Editing a minibinder against pseudoazurin

The target is pseudoazurin from Alphaproteobacteria: MIRTLTTSVALATLLAGAAFAETFEVQMLNKGSDGERMVFEPAFIQAAPGDTIKFIASDKGHNAETAKGMLPDGAEPFKGKINEEIEVTLDTEGVYGVICKPHYAMGMVMTIAVGDVEIPEDFLEGRVPKKAKARFTAQLENF

The starting binder, our first template, is: GSEEEMKAEMIAMIEEALEDLKTEEELEDYREAMEEHYEDDEEGLKLLEEAFEIIEQLMAERQ

The two are predicted to dock like this:
């Protein structure tokens, strides 16, 4: 009984590609896909330094801005006008709290993590409306 | 004109927000947040104040 063995040598080439900046799109909505009112979708983003977040005015009456005291030291705050679609590039590592100012008391908030970071212990110590605090707390479970 | 359209949109926004604001404290917090958002927009702030006056009058008349 004659057995023929063909051995194929697969050359595996490891390509170390450069990390490219990404753009994430966030919808500003009166009603989310889960039935919650006044939401950003997605409500949590894990980004890298140099990534861009684009806020889409999917429904009227919303803006995107950094919440006071909820951004890393040295980061530039941002504030869009109502109905304005803004693009923000985030270079500073840390945790960002982003709000819709007109709907902050209704919990229209999201969290962006830039880099492999931990939540600051004082992230929610500022004046945060009750429903916004509950939503931030749920989003922070993604860490 | 466009000012009347902006005011109508503000009224609609406030009416939608009121569905979720249950206490006087929550309403005052919302109003302060809106006023802060428009603090550098004199025309916007004036329209916002007019929108709140209309909403408050409508709320008083709902009984």
């Amino acid at each position: 009984m004659i057995r023929t063995l063909t051995t194929s040598v697969a050359l595996a080439t490891l390509l170390a590609g450069a990390a490219f900046a990404e753009t994430f799109e966030v919808q500003m909505l009166n009603k989310g896909s889960d039935g919650e009112r006044m939401v950003f979708e997605p409500a949590f983003i894990q980004a890298a330094p140099g990534d861009t977040i684009k806020f889409i005015a999917s429904d009227k009456g919303h803006n995107a801005e950094t919440a006071k005291g909820m951004l890393p030291d040295g980061a530039e705050p941002f504030k869009g006008k109502i109905n304005e679609e803004i693009e923000v590039t985030l270079d500073t590592e840390g945790v960002y709290g982003v709000i819709c100012k007109p709907h902050y008391a209704m919990g229209m908030v999201m969290t962006i993590a830039v880099g492999d970071v931990e939540i600051p212990e004082d992230f929610l110590e500022g004046r945060v409306p009750k429903k916004a605090k509950a939503r931030f707390t749920a989003q922070l479970e993604n860490f | 004109g466009s000012e009347e359209e902006m005011k109508a949109e503000m009224i609609a926004m406030i009416e939608e927000a009121l569905e979720d604001l249950k206490t006087e404290e929550e309403l005052e917090d919302y109003r302060e947040a809106m006023e802060e958002h428009y603090e550098d927009d004199e025309e916007g702030l004036k329209l916002l104040e007019e929108a709140f006056e209309i909403i408050e009058q409508l709320m008083a008349e709902r009984q």

Every structure and binding outcome here is a computer prediction, not a measurement.

Does D20→L make the binder a better one? Prediction: No, it's about the same. The edit swaps an acid in the binder's first helix for a hydrophobic side chain. Neither version settles into a reliable pose, so there are no contacts to compare.

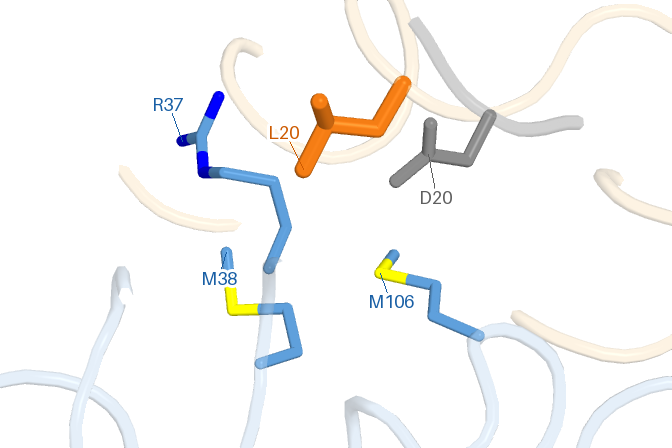
D20→L near target R37, M38 and M106, with the old side chain in gray, the new one in orange and target residues in blue. Here and below, any dashes link polar atoms that lie close in one sampled model; the text goes by what most predictions agree on, which may be fewer bonds.

Should I prioritize M13→W with E16→N? Prediction: Yes, binding rises sharply, and a well-defined pose appears. On the first helix, W13 lies against target K60, G61, I82 and N83. N16 hydrogen-bonds to target N30 and R37, with a backbone hydrogen bond to R37 as well. A broad indole ring plausibly suits the exposed glycine and isoleucine, though the two edits share the credit. Both enter the template.

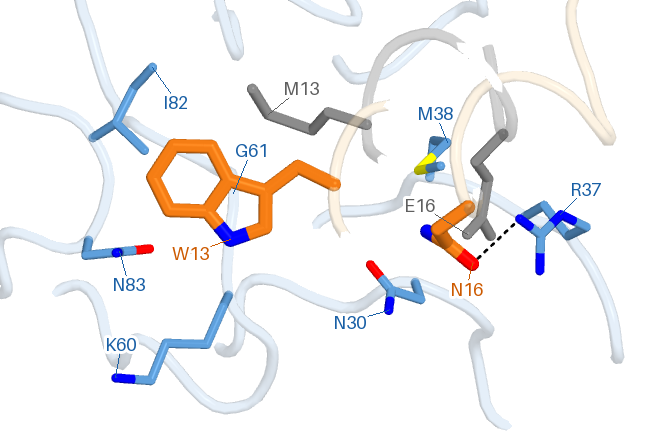
M13→W and E16→N with target N30, R37, M38, K60, G61, I82 and N83.

Does E19→D with L21→F impair binding? Prediction: Yes, binding is impaired. Binder E19, on the first helix, forms a salt bridge with target R37, while the shorter aspartate keeps no lasting contact. In the binder's loop, F21 rests on target M106 just as leucine does. The lost bridge is a likely cost, but the bulkier ring may matter too.

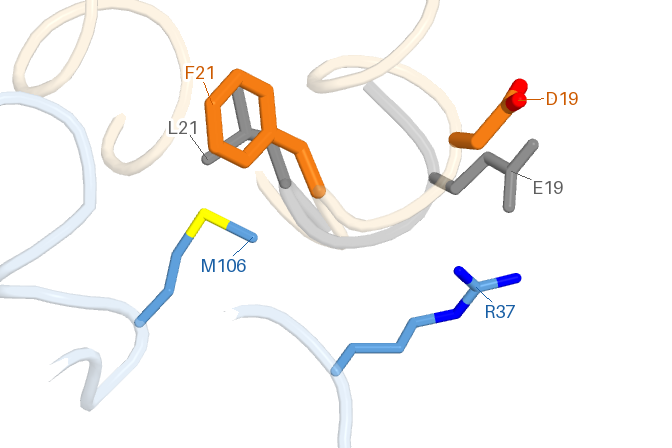
E19→D and L21→F with target R37 and M106.

With E19→P and H37→R, is the binder stronger or weaker? Prediction: Much weaker, with no dependable pose. Proline removes the salt bridge to target R37 and can distort the first helix. Binder H37, on the second helix, nestles against target N63, K81 and I82 and hydrogen-bonds to the I82 backbone. A long, positive arginine may fit badly beside that lysine.

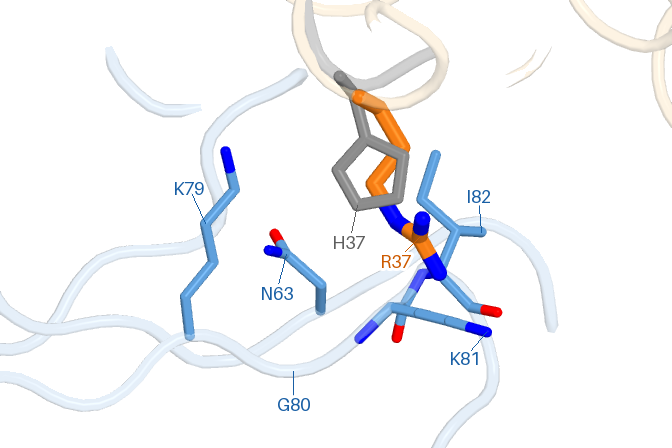
Binder H37→R, overlaid on the template's pose, with target N63, K79, G80, K81 and I82.

Does N16→F with D20→G improve complementarity? Prediction: No, binding worsens greatly and the pose becomes uncertain. Phenylalanine cannot make the side-chain hydrogen bonds of N16 to target N30 and R37, and may crowd them. Binder D20 touches target M106 and pairs with the charge of R37. Glycine offers neither contact and may loosen the helix.

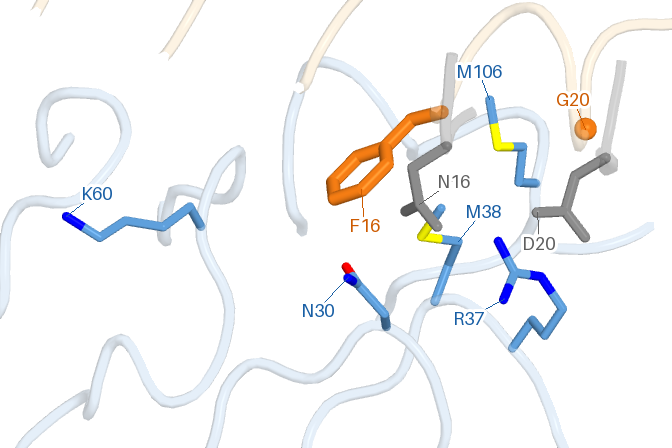
N16→F and D20→G, overlaid on the template's pose, with target N30, R37, M38, K60 and M106.

Do W13→N and Y38→F make a better binder? Prediction: No, a far worse one, without a clear pose. A small, polar asparagine is unlikely to cover the target patch around G61 and I82 as tryptophan does. Binder Y38, on the second helix, also leans on I82. Phenylalanine keeps its ring, so I suspect the tryptophan loss more, though this round cannot separate them.

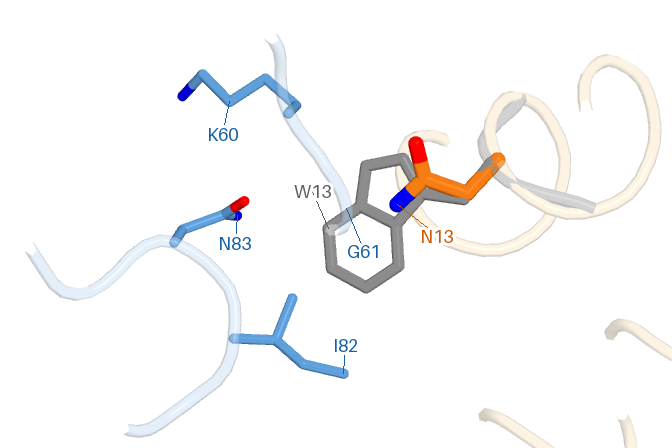
W13→N, overlaid on the template's pose, with target K60, G61, I82 and N83.

Should I prioritize D20→E with Y30→L? Prediction: No, binding falls steeply and no convincing pose remains. Glutamate keeps the charge facing target R37 but lengthens the side chain. Binder Y30, on the second helix, spreads over target P102, H103 and M106. Aromatic rings pack well against proline and methionine, and leucine may be a poor substitute.

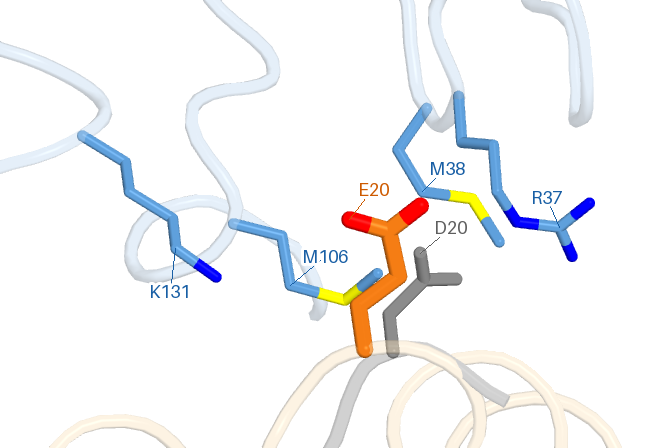
D20→E with target R37, M38, M106 and K131.

Does M34→Q impair binding? Prediction: Yes, severely, and the pose is no longer reliable. Binder M34 reaches from the second helix to target I82 and P102, both nonpolar. Glutamine is similar in length, but its amide needs hydrogen-bond partners that those side chains cannot supply. This lone edit suggests that the position needs a hydrophobic residue.

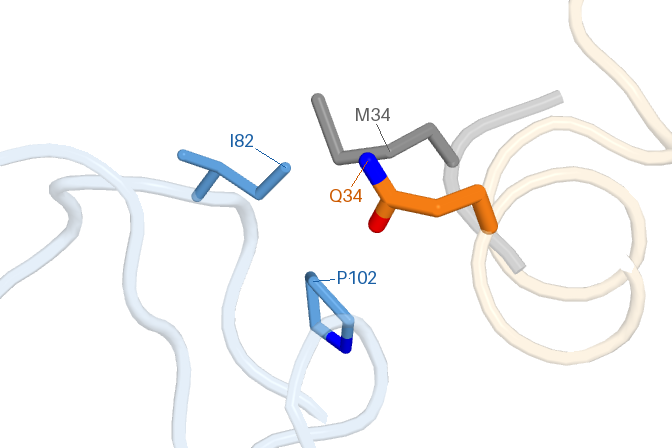
M34→Q with target I82 and P102.

Does A33→V leave the binder stronger or weaker? Prediction: Far weaker, with no settled pose. Binder A33, also on the second helix, sits against target K101. Valine adds only a little bulk, so the fit here is probably tight. Its branched side chain is also less comfortable in a helix.

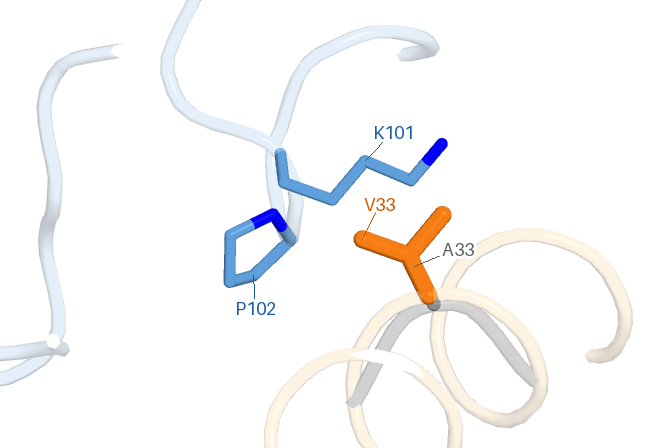
A33→V, overlaid on the template's pose, with target K101 and P102.

Does L21→T with A33→K improve the fit to the target? Prediction: No, binding worsens greatly and the model finds no firm pose. Threonine offers target M106 less hydrophobic surface than leucine does. Lysine puts both bulk and a like charge next to target K101. Either could be responsible.

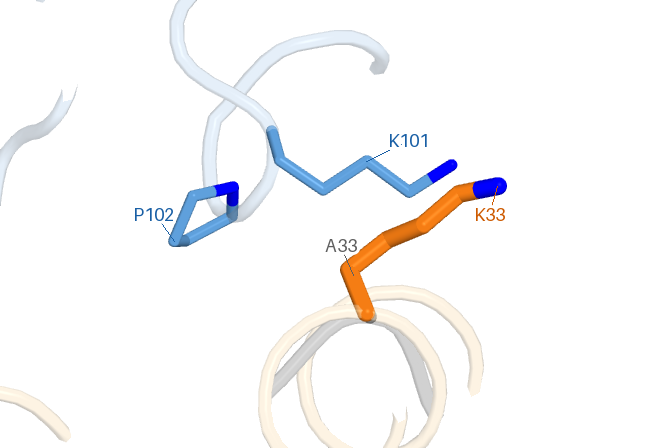
A33→K, overlaid on the template's pose, with target K101 and P102.

Is the binder better with E19→G and Y30→P? Prediction: No, it is far worse, and its placement is uncertain. The edits remove the salt bridge to target R37 and the ring covering target P102, H103 and M106. Glycine and proline both tend to destabilize helices, so the binder's fold may suffer too.

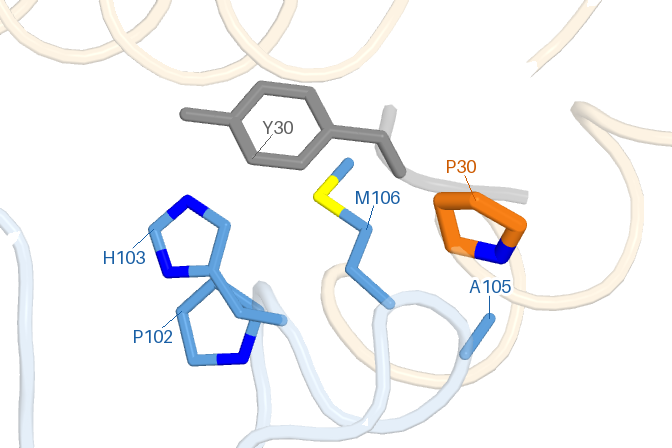
Binder Y30→P with target P102, H103, A105 and M106.

Should N16→V with A33→M get priority? Prediction: No, binding drops sharply and a clear pose is lost. Valine has no polar group to offer target N30 and R37. Methionine again enlarges position 33 beside target K101, which could be enough by itself, given the result with valine there.

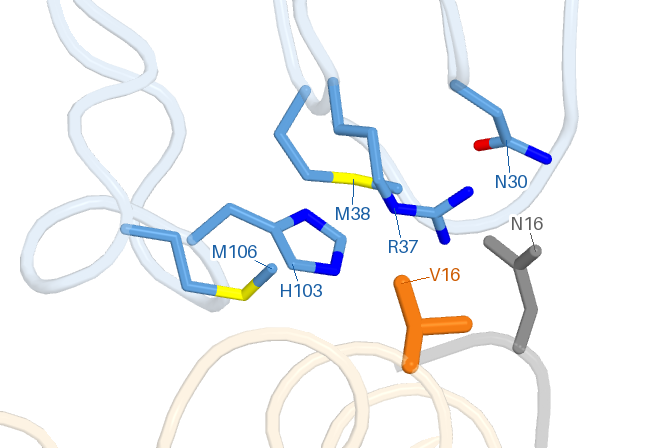
N16→V with target N30, R37, M38, H103 and M106.

Does D20→L with L21→I hurt binding? Prediction: Yes, binding is impaired. L20 keeps contact with target R37 and M106 and adds M38, while I21 still meets M106. However, the salt bridge from position 20 goes, as does the backbone hydrogen bond from binder N16 to target R37. The larger leucine or the branched isoleucine may shift the local fit.

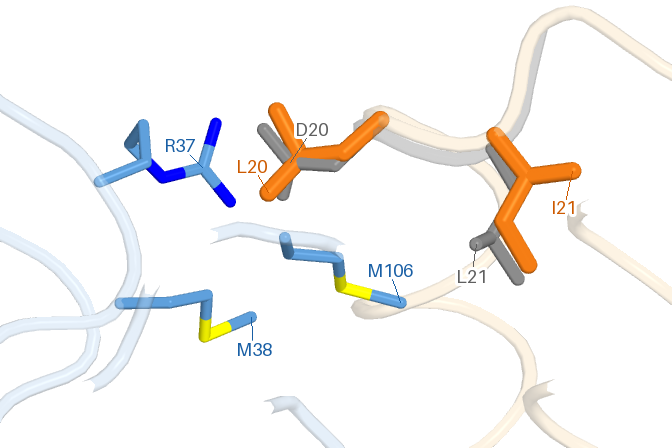
D20→L and L21→I with target R37, M38 and M106.

Would N16→T give a stronger or weaker binder? Prediction: Stronger. Asparagine's hydrogen bonds to target N30 and R37 disappear, and threonine only brushes target N30, R37 and M38. The contacts don't explain the gain, but they suggest those hydrogen bonds are dispensable. T16 joins the template.

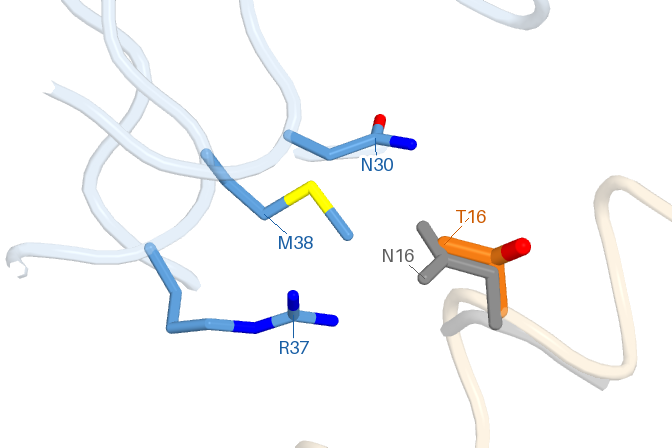
N16→T with target N30, R37 and M38.

Does D20→A with A33→G improve complementarity? Prediction: Yes, binding improves. A20 gives up the salt bridge but lies against target R37 and M38. G33 only grazes target K101 and P102, where alanine packs, and binder D29 gains contact with target A105. Smaller side chains may let the helices settle closer, although neither edit is tested alone. Both go into the template.

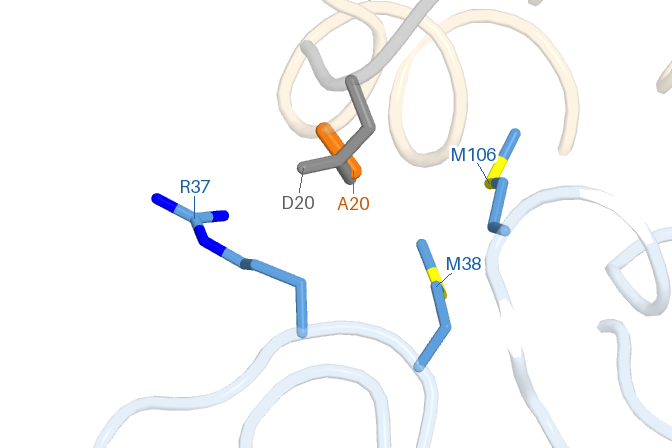
D20→A with target R37, M38 and M106.

Does W13→R make a better binder? Prediction: No, a much worse one, lacking a reliable pose. In the template, W13 covers target K60, G61 and I82. Arginine is also large, but it is flexible and brings a positive charge close to K60. This single edit points to the ring as an anchor.

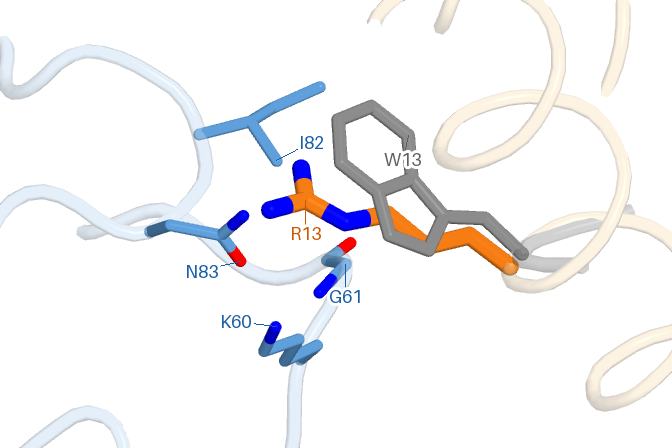
W13→R, overlaid on the template's pose, with target K60, G61, I82 and N83.

Should I prioritize M34→Q on the current template? Prediction: No, binding again falls steeply, leaving no defined pose. Methionine still spans target I82 and P102, and the intervening edits do not seem to make a polar amide any more welcome there.

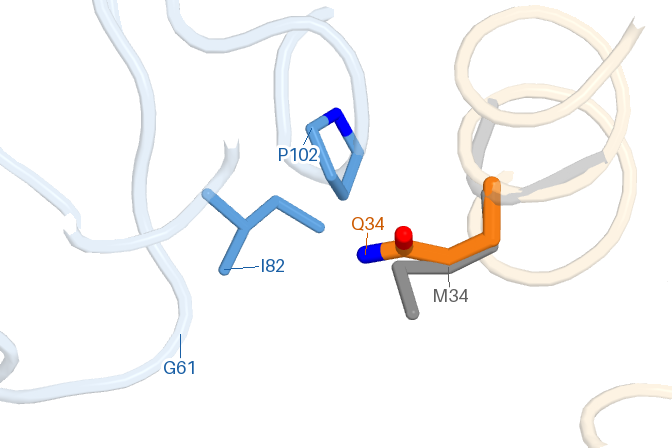
M34→Q, overlaid on the template's pose, with target G61, I82 and P102.

Does L21→I with H37→I impair binding? Prediction: Yes, and the binder docks differently. I21 scarcely reaches target M106. Binder position 37 leaves target N63, K81 and I82 to rest on Y104 and P129, with a backbone hydrogen bond to R127. Isoleucine's side chain cannot hydrogen-bond to the target's I82 backbone, so histidine may help hold the original orientation.

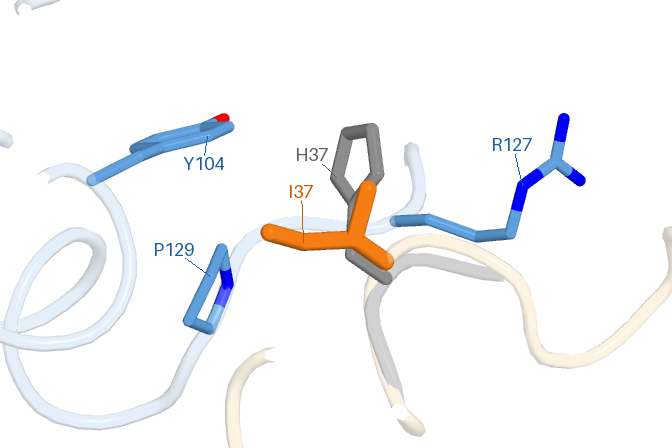
H37→I with target Y104, R127 and P129, the template overlaid on the variant's pose.

With E9→Q, is the binder stronger or weaker? Prediction: Much weaker, with no trustworthy pose. Binder E9, on the first helix, has no persistent contact with the target, so contacts don't explain this. Its negative charge might attract target lysines from a distance or stabilize the helix, but that is a guess.

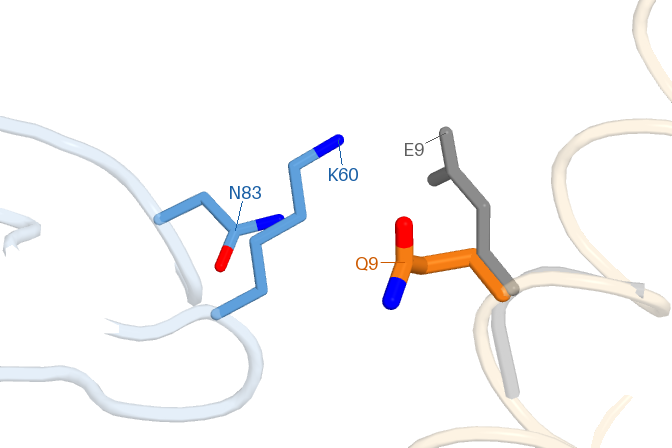
E9→Q, overlaid on the template's pose, with target K60 and N83.

The best design is the template left by the round with D20→A and A33→G. It differs from the start by M13→W, E16→T, D20→A and A33→G, and is predicted to bind far better, with a well-defined interface.

Its sequence is: GSEEEMKAEMIAWIETALEALKTEEELEDYREGMEEHYEDDEEGLKLLEEAFEIIEQLMAERQ

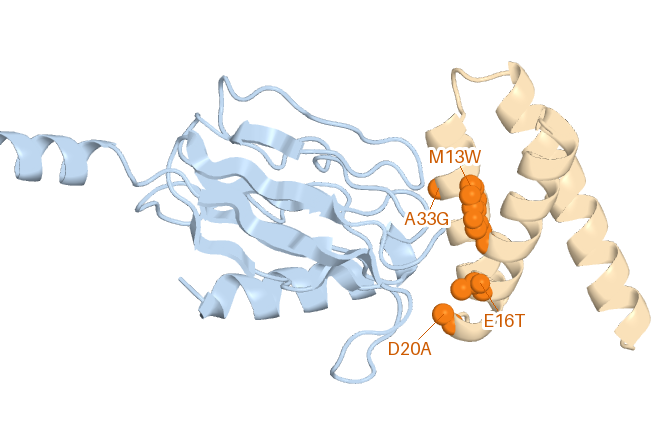
The final complex, with the target in pale blue, the binder in pale orange and side chains that differ from the start as orange spheres.

The predictions favor a binder that covers the target's loops with rings and hydrophobic side chains. Single edits best support W13 over target K60, G61 and I82, and M34 across target I82 and P102. Paired edits also argue for keeping Y30 over target P102, H103 and M106, L21 on target M106, and H37 hydrogen-bonded to the target's I82 backbone. Binder Y38 on target I82, D29 on target A105 and an E36 salt bridge to target K101 complete the interface, though none is tested alone.

Between these anchors, the predictions favor small residues: threonine at binder position 16 beside target N30, alanine at 20 against target R37 and M38, and glycine at 33 near target K101. They disfavor anything larger than alanine at 33, asparagine or arginine at 13, glutamine at 34 and, less certainly, proline within the helices. They also favor keeping binder E9, even though it makes no steady contact.